A helix lined with alanine and glycine offers a binder few handholds. The site considered here, on a GreA/GreB C-terminal domain-containing protein from Pseudobdellovibrionaceae, combines such a low-lying surface with a tyrosine, an arginine and a polar, lysine-bearing loop. The chemical problem was to cover the nonpolar stretch while accommodating the charges around it. All structures and binding effects described below were computed, and none was measured.

The target sequence: MLNKSQLLKLLKDKTRQDLESALTAARNTYDVATHEDNKAENKYDTRGLEASYLAGAQAKRAADIKLTLDMFENLQLREFKEDSKIALTALIEIQHQDKSQLVFLLPRGGGLSVQIEGQGVQVITPESPLGKALIGRECGDVVEVPTGAILKEYEINQLS

The starting design, a 76-residue minibinder: SPVEYLELAKMFLREIKRIMKRILDILFEKVKDDTDAEIIFFEAFASALLILAEIDKEEAELEEEIEEEEEEEEEQ

Modelled complex:
């Protein structure tokens, strides 16, 4: 089975990289705003307000990434067996029709993905439709998950 | 005169913007080596940009008022 500690390390490394990118973007916005003579052309000019929204979005993105990184750095992994109920830090193999996928149930970082030993692993959270459906379930259970306008059925194959 | 008062108001707004930008530079230099502090600074900076944008709009309004007054004086 996959090494969950190595998986967590890959997630930390990716998240550190994302944080540096977000901070670089925020620094660039700051440098432009403080080193240029910015004038409104008329009272309807929205360029200053748009710059404020961009700076705010960049700050919020950096803050969200930092919260996710802090969570990963303090995360304690649990071991799960086939008869365990799914809870946070479970690495879960699910199957829809003839296609299987690996999902890692974590408190934050939904949407993050990494490759480990040639396999893709996607982070999901308990607040997502799939995460809500999986919490408390066991291997062999079948869950129905809203995915846009469609309900998808997933079978829980493995848990670690 | 009305134009002289409007020009003076516009000049004060420009000085306020320069002072605010200088304060931001001083603060950024103190926090740039601490990730948590830097993120908090960028949150505050976004709010400061909103204020600067409001000042920019006030400047543009004053410029329009000056142009209107100058046109009225030329017509008389």
């Amino acid at each position: 089975m996959l090494n969950k500690s190595q998986l967590l390390k890959l997630l930390k490394d990716k998240t550190r990289q994302d944080l540096e990118s977000a901070l670089t973007a925020a620094r660039n916005t700051y440098d432009v705003a403080t080193h240029e003579d910015n004038k409104a052309e008329n009272k309807y000019d929205t360029r200053g307000l748009e710059a404020s929204y961009l700076a705010g979005a960049q700050a919020k993105r950096a803050a969200d990434i930092k919260l996710t990184l802090d969570m990963f750095e303090n995360l304690q992994l649990r071991e799960f067996k086939e008869d365990s109920k799914i809870a946070l830090t479970a690495l879960i193999e699910i199957q829809h029709q003839d296609k299987s996928q690996l999902v890692f149930l974590l408190p934050r970082g939904g949407g993050l993905s990494v490759q480990i030993e040639g396999q893709g692993v996607q982070v999901i959270t308990p607040e997502s439709p799939l995460g809500k459906a999986l919490i408390g379930r066991e291997c062999g259970d079948v869950v129905e998950v809203p995915t846009g306008a469609i309900l998808k059925e997933y079978e829980i194959n493995q848990l670690s | 005169s009305p134009v002289e008062y409007l020009e003076l108001a516009k000049m004060f707004l420009r000085e306020i913007k320069r002072i605010m930008k200088r304060i931001l530079d001083i603060l950024f230099e103190k926090v740039k080596d601490d990730t948590d502090a830097e993120i908090i600074f960028f949150e505050a900076f976004a709010s400061a940009l909103l204020i600067l944008a409001e000042i920019d709009k006030e400047e543009a309004e004053l410029e329009e008022e000056i142009e209107e007054e100058e046109e009225e004086e030329e017509e008389q």

The binder's second helix ran along the site, while its first approached the target's Tyr30 and the loop beyond. Each mutant was made from the best design so far, called the parent, and every mutation refers to the binder.

The first mutant combined Phe42→Thr, Phe45→Leu and Leu50→Glu. Both phenylalanines had lain against the target's Tyr30 and neighboring alanines, while Leu50 touched its Ser52. The binder's predicted hold on the target was weaker. Thr42 reached only the target's Ala59, Leu45 only its Tyr30, and Glu50 hardly made contact. Reduced nonpolar coverage may have been responsible, though no single mutation could be blamed.

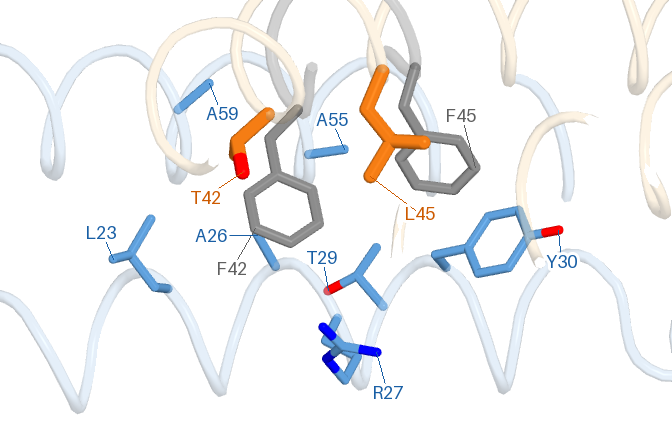
Phe42→Thr and Phe45→Leu near the target's Arg27, Tyr30 and Ala59, with old side chains in gray, new ones in orange and target residues in blue. Here and below, any dashes link polar atoms that lie close in one sampled model; the discussion ignores those that don't recur across predictions.

Next came Asp25→His and Lys57→Ile. Asp25 had hydrogen-bonded to the target's Tyr30, and Lys57 had grazed its loop at Ala40, Lys43 and Asp45. The model indicated improved binding, and this mutant became the parent. His25 only brushed the tyrosine, but Ile57 settled against the target's Lys43. A lysine's hydrocarbon stem can make a good partner for isoleucine, and removing a nearby positive charge may also have helped.

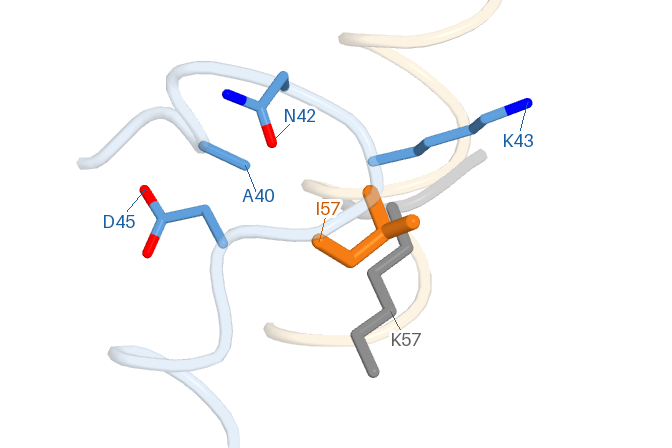
Lys57→Ile beside the target's Ala40, Asn42, Lys43 and Asp45.

Glu38→Trp and Ala46→Gln replaced a salt bridge partner of the target's Arg27 and a small residue resting on its Ala55. The mutant showed a large loss in predicted affinity relative to the parent. No reliable bound arrangement emerged, so its contacts could not be read. Trading a charge pair for a bulky ring was one plausible cause.

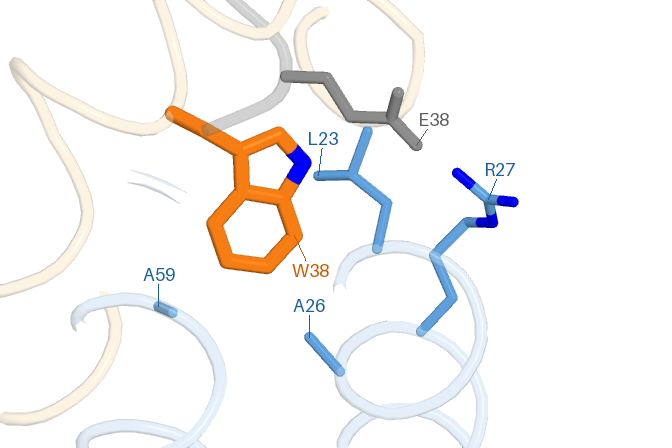
Glu38→Trp with the target's Leu23, Ala26, Arg27 and Ala59.

Another mutant carried Phe45→Tyr, Leu50→Pro and Ala60→Ser. Phe45 had spanned the target's Thr29, Tyr30, Ala33 and Ala55, Leu50 had skimmed its Leu49 and Ser52, and Ala60 had met its Asn42. So edited, the binder was expected to bind far less strongly. Tyr45 still reached the target's Tyr30, and Ser60 hydrogen-bonded to the backbone of its Ala40. Proline was the natural suspect, since it lacks the amide hydrogen that the middle of a helix needs.

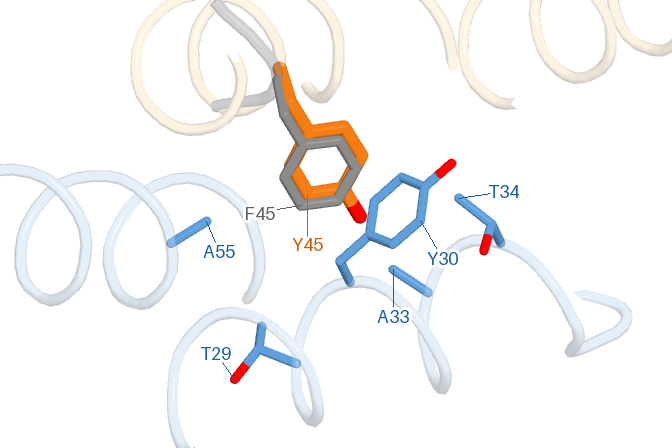
Phe45→Tyr among the target's Thr29, Tyr30, Ala33, Thr34 and Ala55.

Phe41→Tyr, Phe42→Leu and Glu64→Ala came together. Both rings had pressed on the target's Tyr30, with Phe42 also covering its Leu23, Ala26, Arg27 and Ala59, while Glu64 lay at the fringe of the loop. The target was predicted to find this a much looser partner. Tyr41 and Ala64 made no lasting contact, and Leu42 only grazed the surface. Loosening both neighbors of the target's tyrosine at once may have been costly.

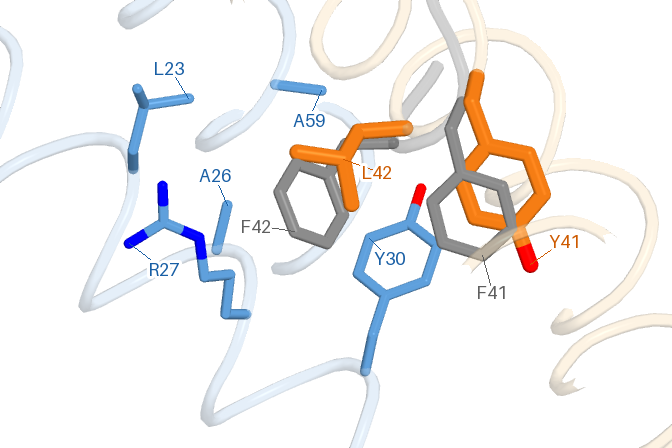
Phe42→Leu and Phe41→Tyr around the target's Leu23, Arg27 and Tyr30.

Leu49→Glu, Ile57→Glu and Glu61→Gln altered a leucine nestled against the target's Ala33, Ala51 and Ser52, along with two residues touching its Lys43. In this variant, the modelled grip was far weaker. Glu49 formed a salt bridge with the target's Arg47 but left the alanines, and positions 57 and 61 lost their contacts. The new charge pair apparently could not repay the lost packing.

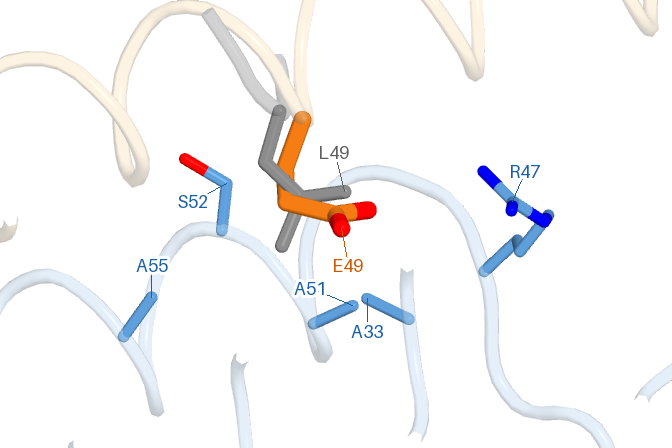
Leu49→Glu near the target's Ala33, Arg47, Ala51 and Ser52.

Phe41→Leu was paired with Leu50→Glu. The phenylalanine had leaned on the target's Tyr30, whereas the leucine had only light contact with its Leu49 and Ser52. The calculation pointed to impaired binding. Leu41 did not hold the tyrosine, and Glu50 remained peripheral. Both replacements for Phe41 had now lost that contact, suggesting that its plain aromatic ring fitted particularly well, although the glutamate could have contributed.

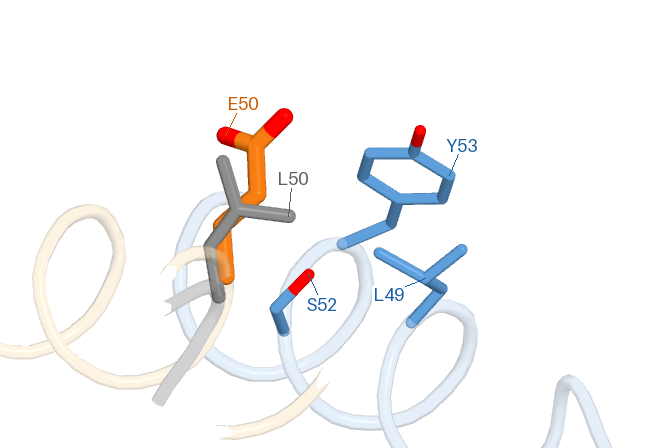
Leu50→Glu beside the target's Leu49, Ser52 and Tyr53.

The next mutant combined Glu15→Arg, Lys21→Ile and Phe45→Ala. Glu15 had no steady partner, Lys21 hydrogen-bonded to the backbone of the target's Glu36, and Phe45 covered the patch around its Tyr30 and Ala33. The result was a predicted gain in affinity, and all three mutations passed into the new parent. Arg15 stayed clear of the target, and Ala45 scarcely touched it. Ile21, however, packed against the target's Thr34, while the binder's Leu24 met the target's Tyr30 and its Lys17 bonded to the backbone of the target's Asn38. Removing the ring may have let the first helix settle differently, but the three effects were not separated.

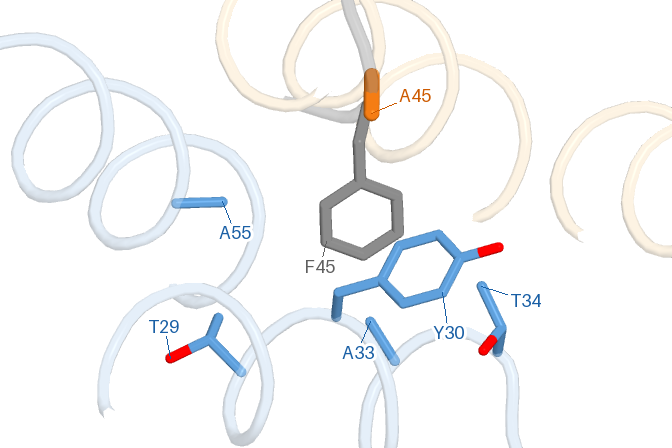
Phe45→Ala with the target's Thr29, Tyr30, Ala33, Thr34 and Ala55.

Asp36→Glu, Ala53→Glu and Asp56→Asn followed. Asp36 had formed a salt bridge with the target's Lys66, Ala53 had rested on its Gly48 and Leu49, and Asp56 had lain along its Lys39. With these changes, the binder was expected to bind less strongly. Glu53 gained a hydrogen bond to the target's Asn38, but Glu36 and Asn56 barely reached their lysines. The broken salt bridge was a plausible cause: keeping a charge does not guarantee keeping its geometry.

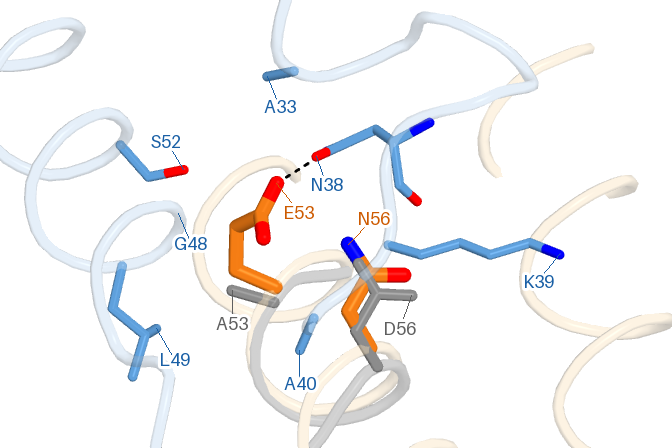
Ala53→Glu and Asp56→Asn near the target's Asn38, Lys39, Gly48 and Leu49.

Glu54→Arg and Glu61→Gln changed one residue that brushed the target's Leu49 and another that lay against its Lys43. In the prediction, the target found this an essentially unchanged partner, and the parent was kept. Arg54 stayed marginal, while Gln61 retained the lysine contact and added a hydrogen bond. Neither position seemed to need a negative charge.

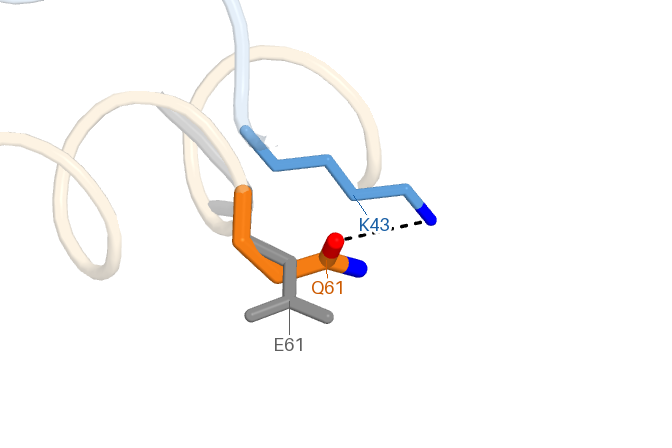
Glu61→Gln beside the target's Lys43.

Ile39→Leu, Ala46→Trp and Asp56→Tyr were then tried together. Ile39 had sat on the target's Ala62, Ala63 and Lys66, Ala46 on its Ala55, and Asp56 on its Lys39. The variant's computed hold was much weaker. Leu39 exchanged the target's Ala63 for Leu23, Trp46 spread over its Tyr53, Ala55 and Gly56, and Tyr56 bonded to the backbone of its Ala33. These contacts did not explain the loss, though the large rings may have crowded the fit.

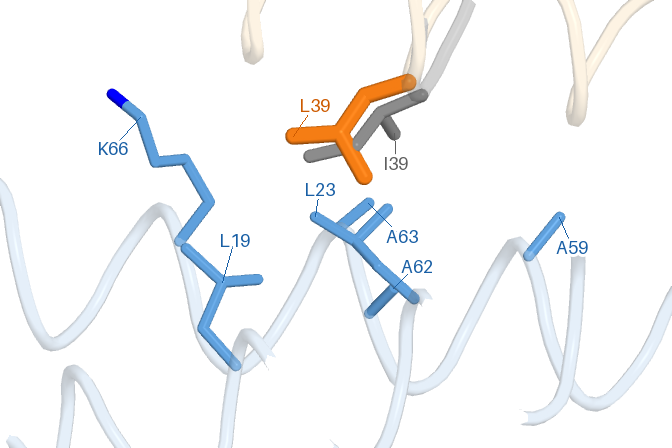
Ile39→Leu among the target's Leu23, Ala62, Ala63 and Lys66.

Ile23→Lys and Glu61→Tyr involved a residue with no regular target contact and, again, a neighbor of the target's Lys43. The model reported roughly unaltered binding, so the parent stood. Lys23 remained away from the interface, and Tyr61 packed on the target's lysine as the binder's Ile57 let go of it. Position 61 appeared to accept quite different side chains along that lysine.

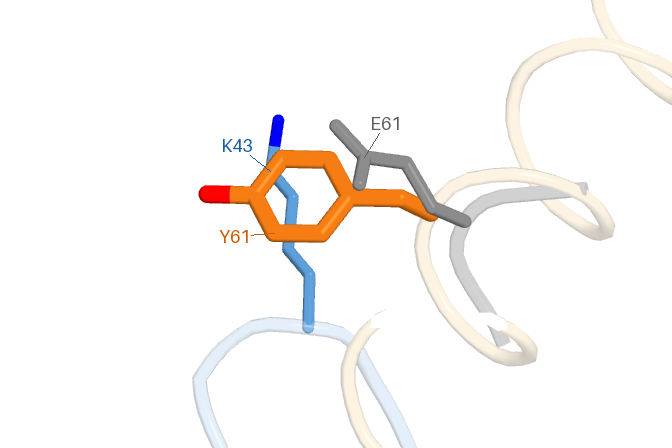
Glu61→Tyr next to the target's Lys43.

Ile39→His and Leu49→Ile replaced the residue covering the target's Ala62, Ala63 and Lys66 and the one touching its Ala33 and Ser52. Predicted affinity fell relative to the parent. Both newcomers kept those partners, and Ile49 added the target's Tyr30, so the contacts offered no clear explanation. Histidine's polarity may have suited the alanines poorly, or isoleucine's branching may have fitted less comfortably than leucine's.

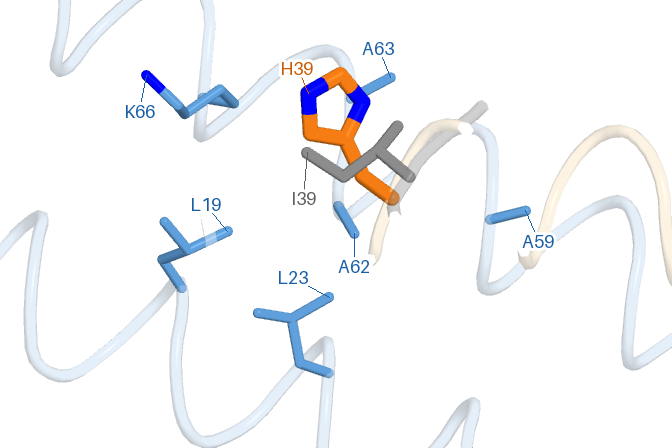
Ile39→His over the target's Ala62, Ala63 and Lys66.

Leu24→Thr, Phe42→Lys and Ile57→Gln made three nonpolar positions polar. Leu24 had touched the target's Tyr30, Phe42 its Leu23, Ala26, Arg27 and Tyr30, and Ile57 its Lys43 and Leu49. This binder was predicted to bind far less strongly. The model could not place it on the target with confidence. Stripping so much hydrophobic surface, while putting a positive charge near the target's Arg27, probably undermined the interface.

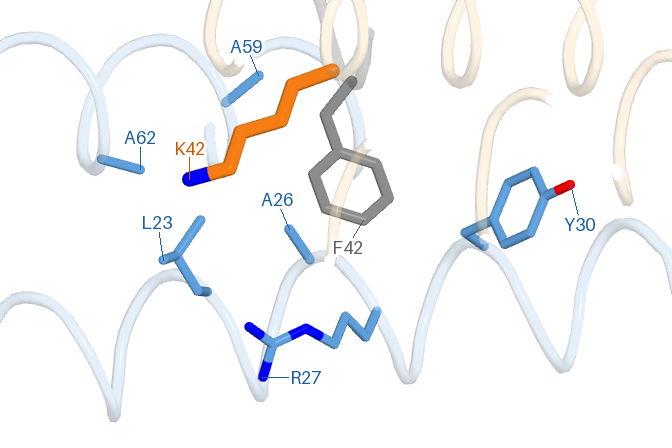
Phe42→Lys, laid onto the parent's pose, near the target's Leu23, Arg27 and Tyr30.

In Lys17→Gln, Leu50→Thr and Ala53→Met, the outgoing residues had respectively bonded to the target's Asn38 backbone, touched its Ser52, and rested on its Gly48 and Leu49. The target was expected to find the mutant a looser partner. Gln17 hydrogen-bonded to the target's Lys39 and Thr50 to its Ser52, while Met53 kept the alanine's partners. The binder's Ile21 and Ala46 lost their packing, however, and the new polar bonds, which must compete with water, may have been poor compensation.

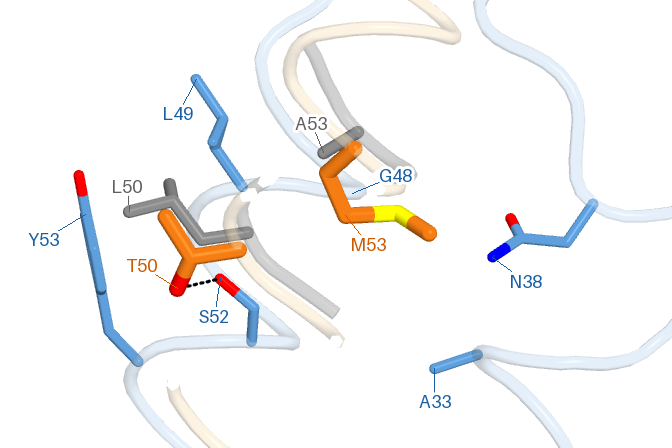
Ala53→Met and Leu50→Thr near the target's Gly48, Leu49 and Ser52.

Three earlier mutations returned in a new combination: Phe42→Leu, Ala46→Gln and Asp56→Asn. The parent's residues had met the target's Leu23-to-Tyr30 patch, Ala55 and Lys39, respectively. The predicted hold was about the same, and the parent remained. Leu42 kept only the target's Tyr30, Gln46 moved to its Gly56, and Asn56 touched its Asn38 and Lys39. The binder's Ala45 and Leu49 also closed on the tyrosine, perhaps compensating. The earlier losses with these mutations may therefore have depended on their companions or on the parent.

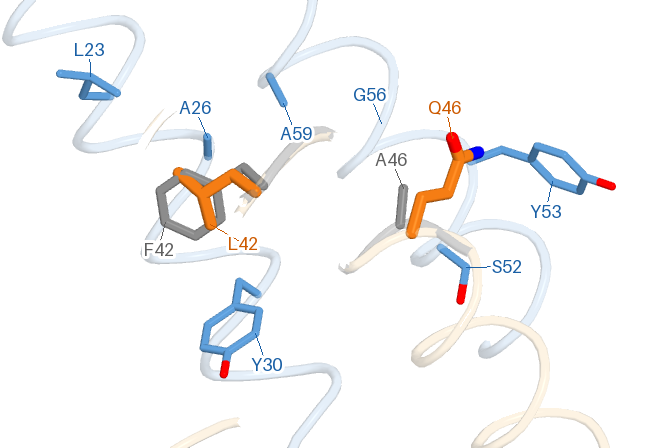
Phe42→Leu and Ala46→Gln with the target's Leu23, Tyr30, Gly56 and Ala59.

Phe28→Asp and Ala53→Tyr exchanged a ring lying on the target's Arg27 and a methyl group facing its Gly48 and Leu49. Modelled binding was essentially unaltered, and neither mutation was carried forward. Asp28 formed a salt bridge with the arginine, and Tyr53 extended to the target's Thr46, while the binder's Ile21 lost the target's Thr34. Gains and losses may have cancelled.

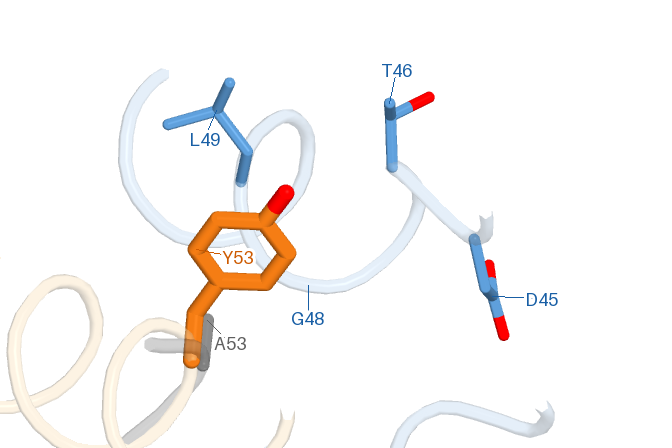
Ala53→Tyr beside the target's Asp45, Thr46, Gly48 and Leu49.

The best design overall thus carried Glu15→Arg, Lys21→Ile, Asp25→His, Phe45→Ala and Lys57→Ile. It was predicted to bind better than the starting design, through a confidently modelled interface in which His25 now both packed against and hydrogen-bonded to the target's Tyr30.

Its sequence: SPVEYLELAKMFLRRIKRIMIRILHILFEKVKDDTDAEIIFFEAAASALLILAEIDIEEAELEEEIEEEEEEEEEQ

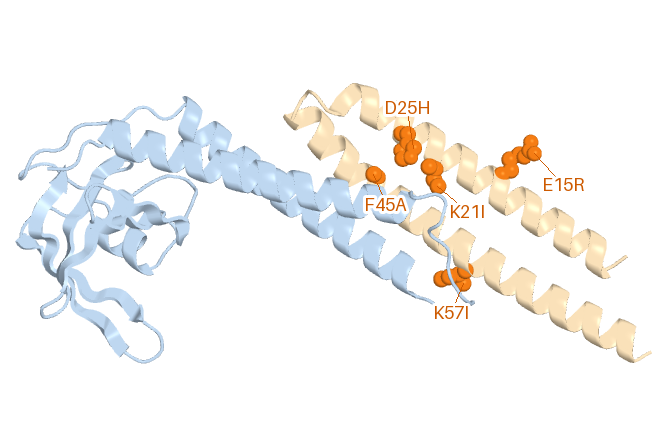
The final complex, with the target in pale blue, the binder in pale orange and side chains that differ from the start as orange spheres.

The predictions favored a largely nonpolar interface with charges at its edges, although mutations always came in groups, so individual preferences remained inferences. Around the target's Tyr30, they favored the binder's Leu24, His25 and Phe41, with a hydrophobic residue at 42, either phenylalanine or, in one setting, leucine. A small alanine sufficed at 45. Along the remaining surface, they favored Ile39 over the target's Ala62 and Ala63, leucines at 49 and 50 by its Ser52, and isoleucines at 21 and 57 against its Thr34 and Lys43. The best design also kept Asp36 and Glu38 paired with the target's Lys66 and Arg27, and Lys17 bonded to the loop backbone. Binder positions 23, 28, 54 and 61 looked more forgiving.

The changes to avoid, by these predictions, were proline within the second helix, tryptophan at 38 or 46, and polar or charged replacements at 39, 42, 49, 50 and 57. A new hydrogen bond or salt bridge was generally not enough to improve a design when existing packing was lost along with it.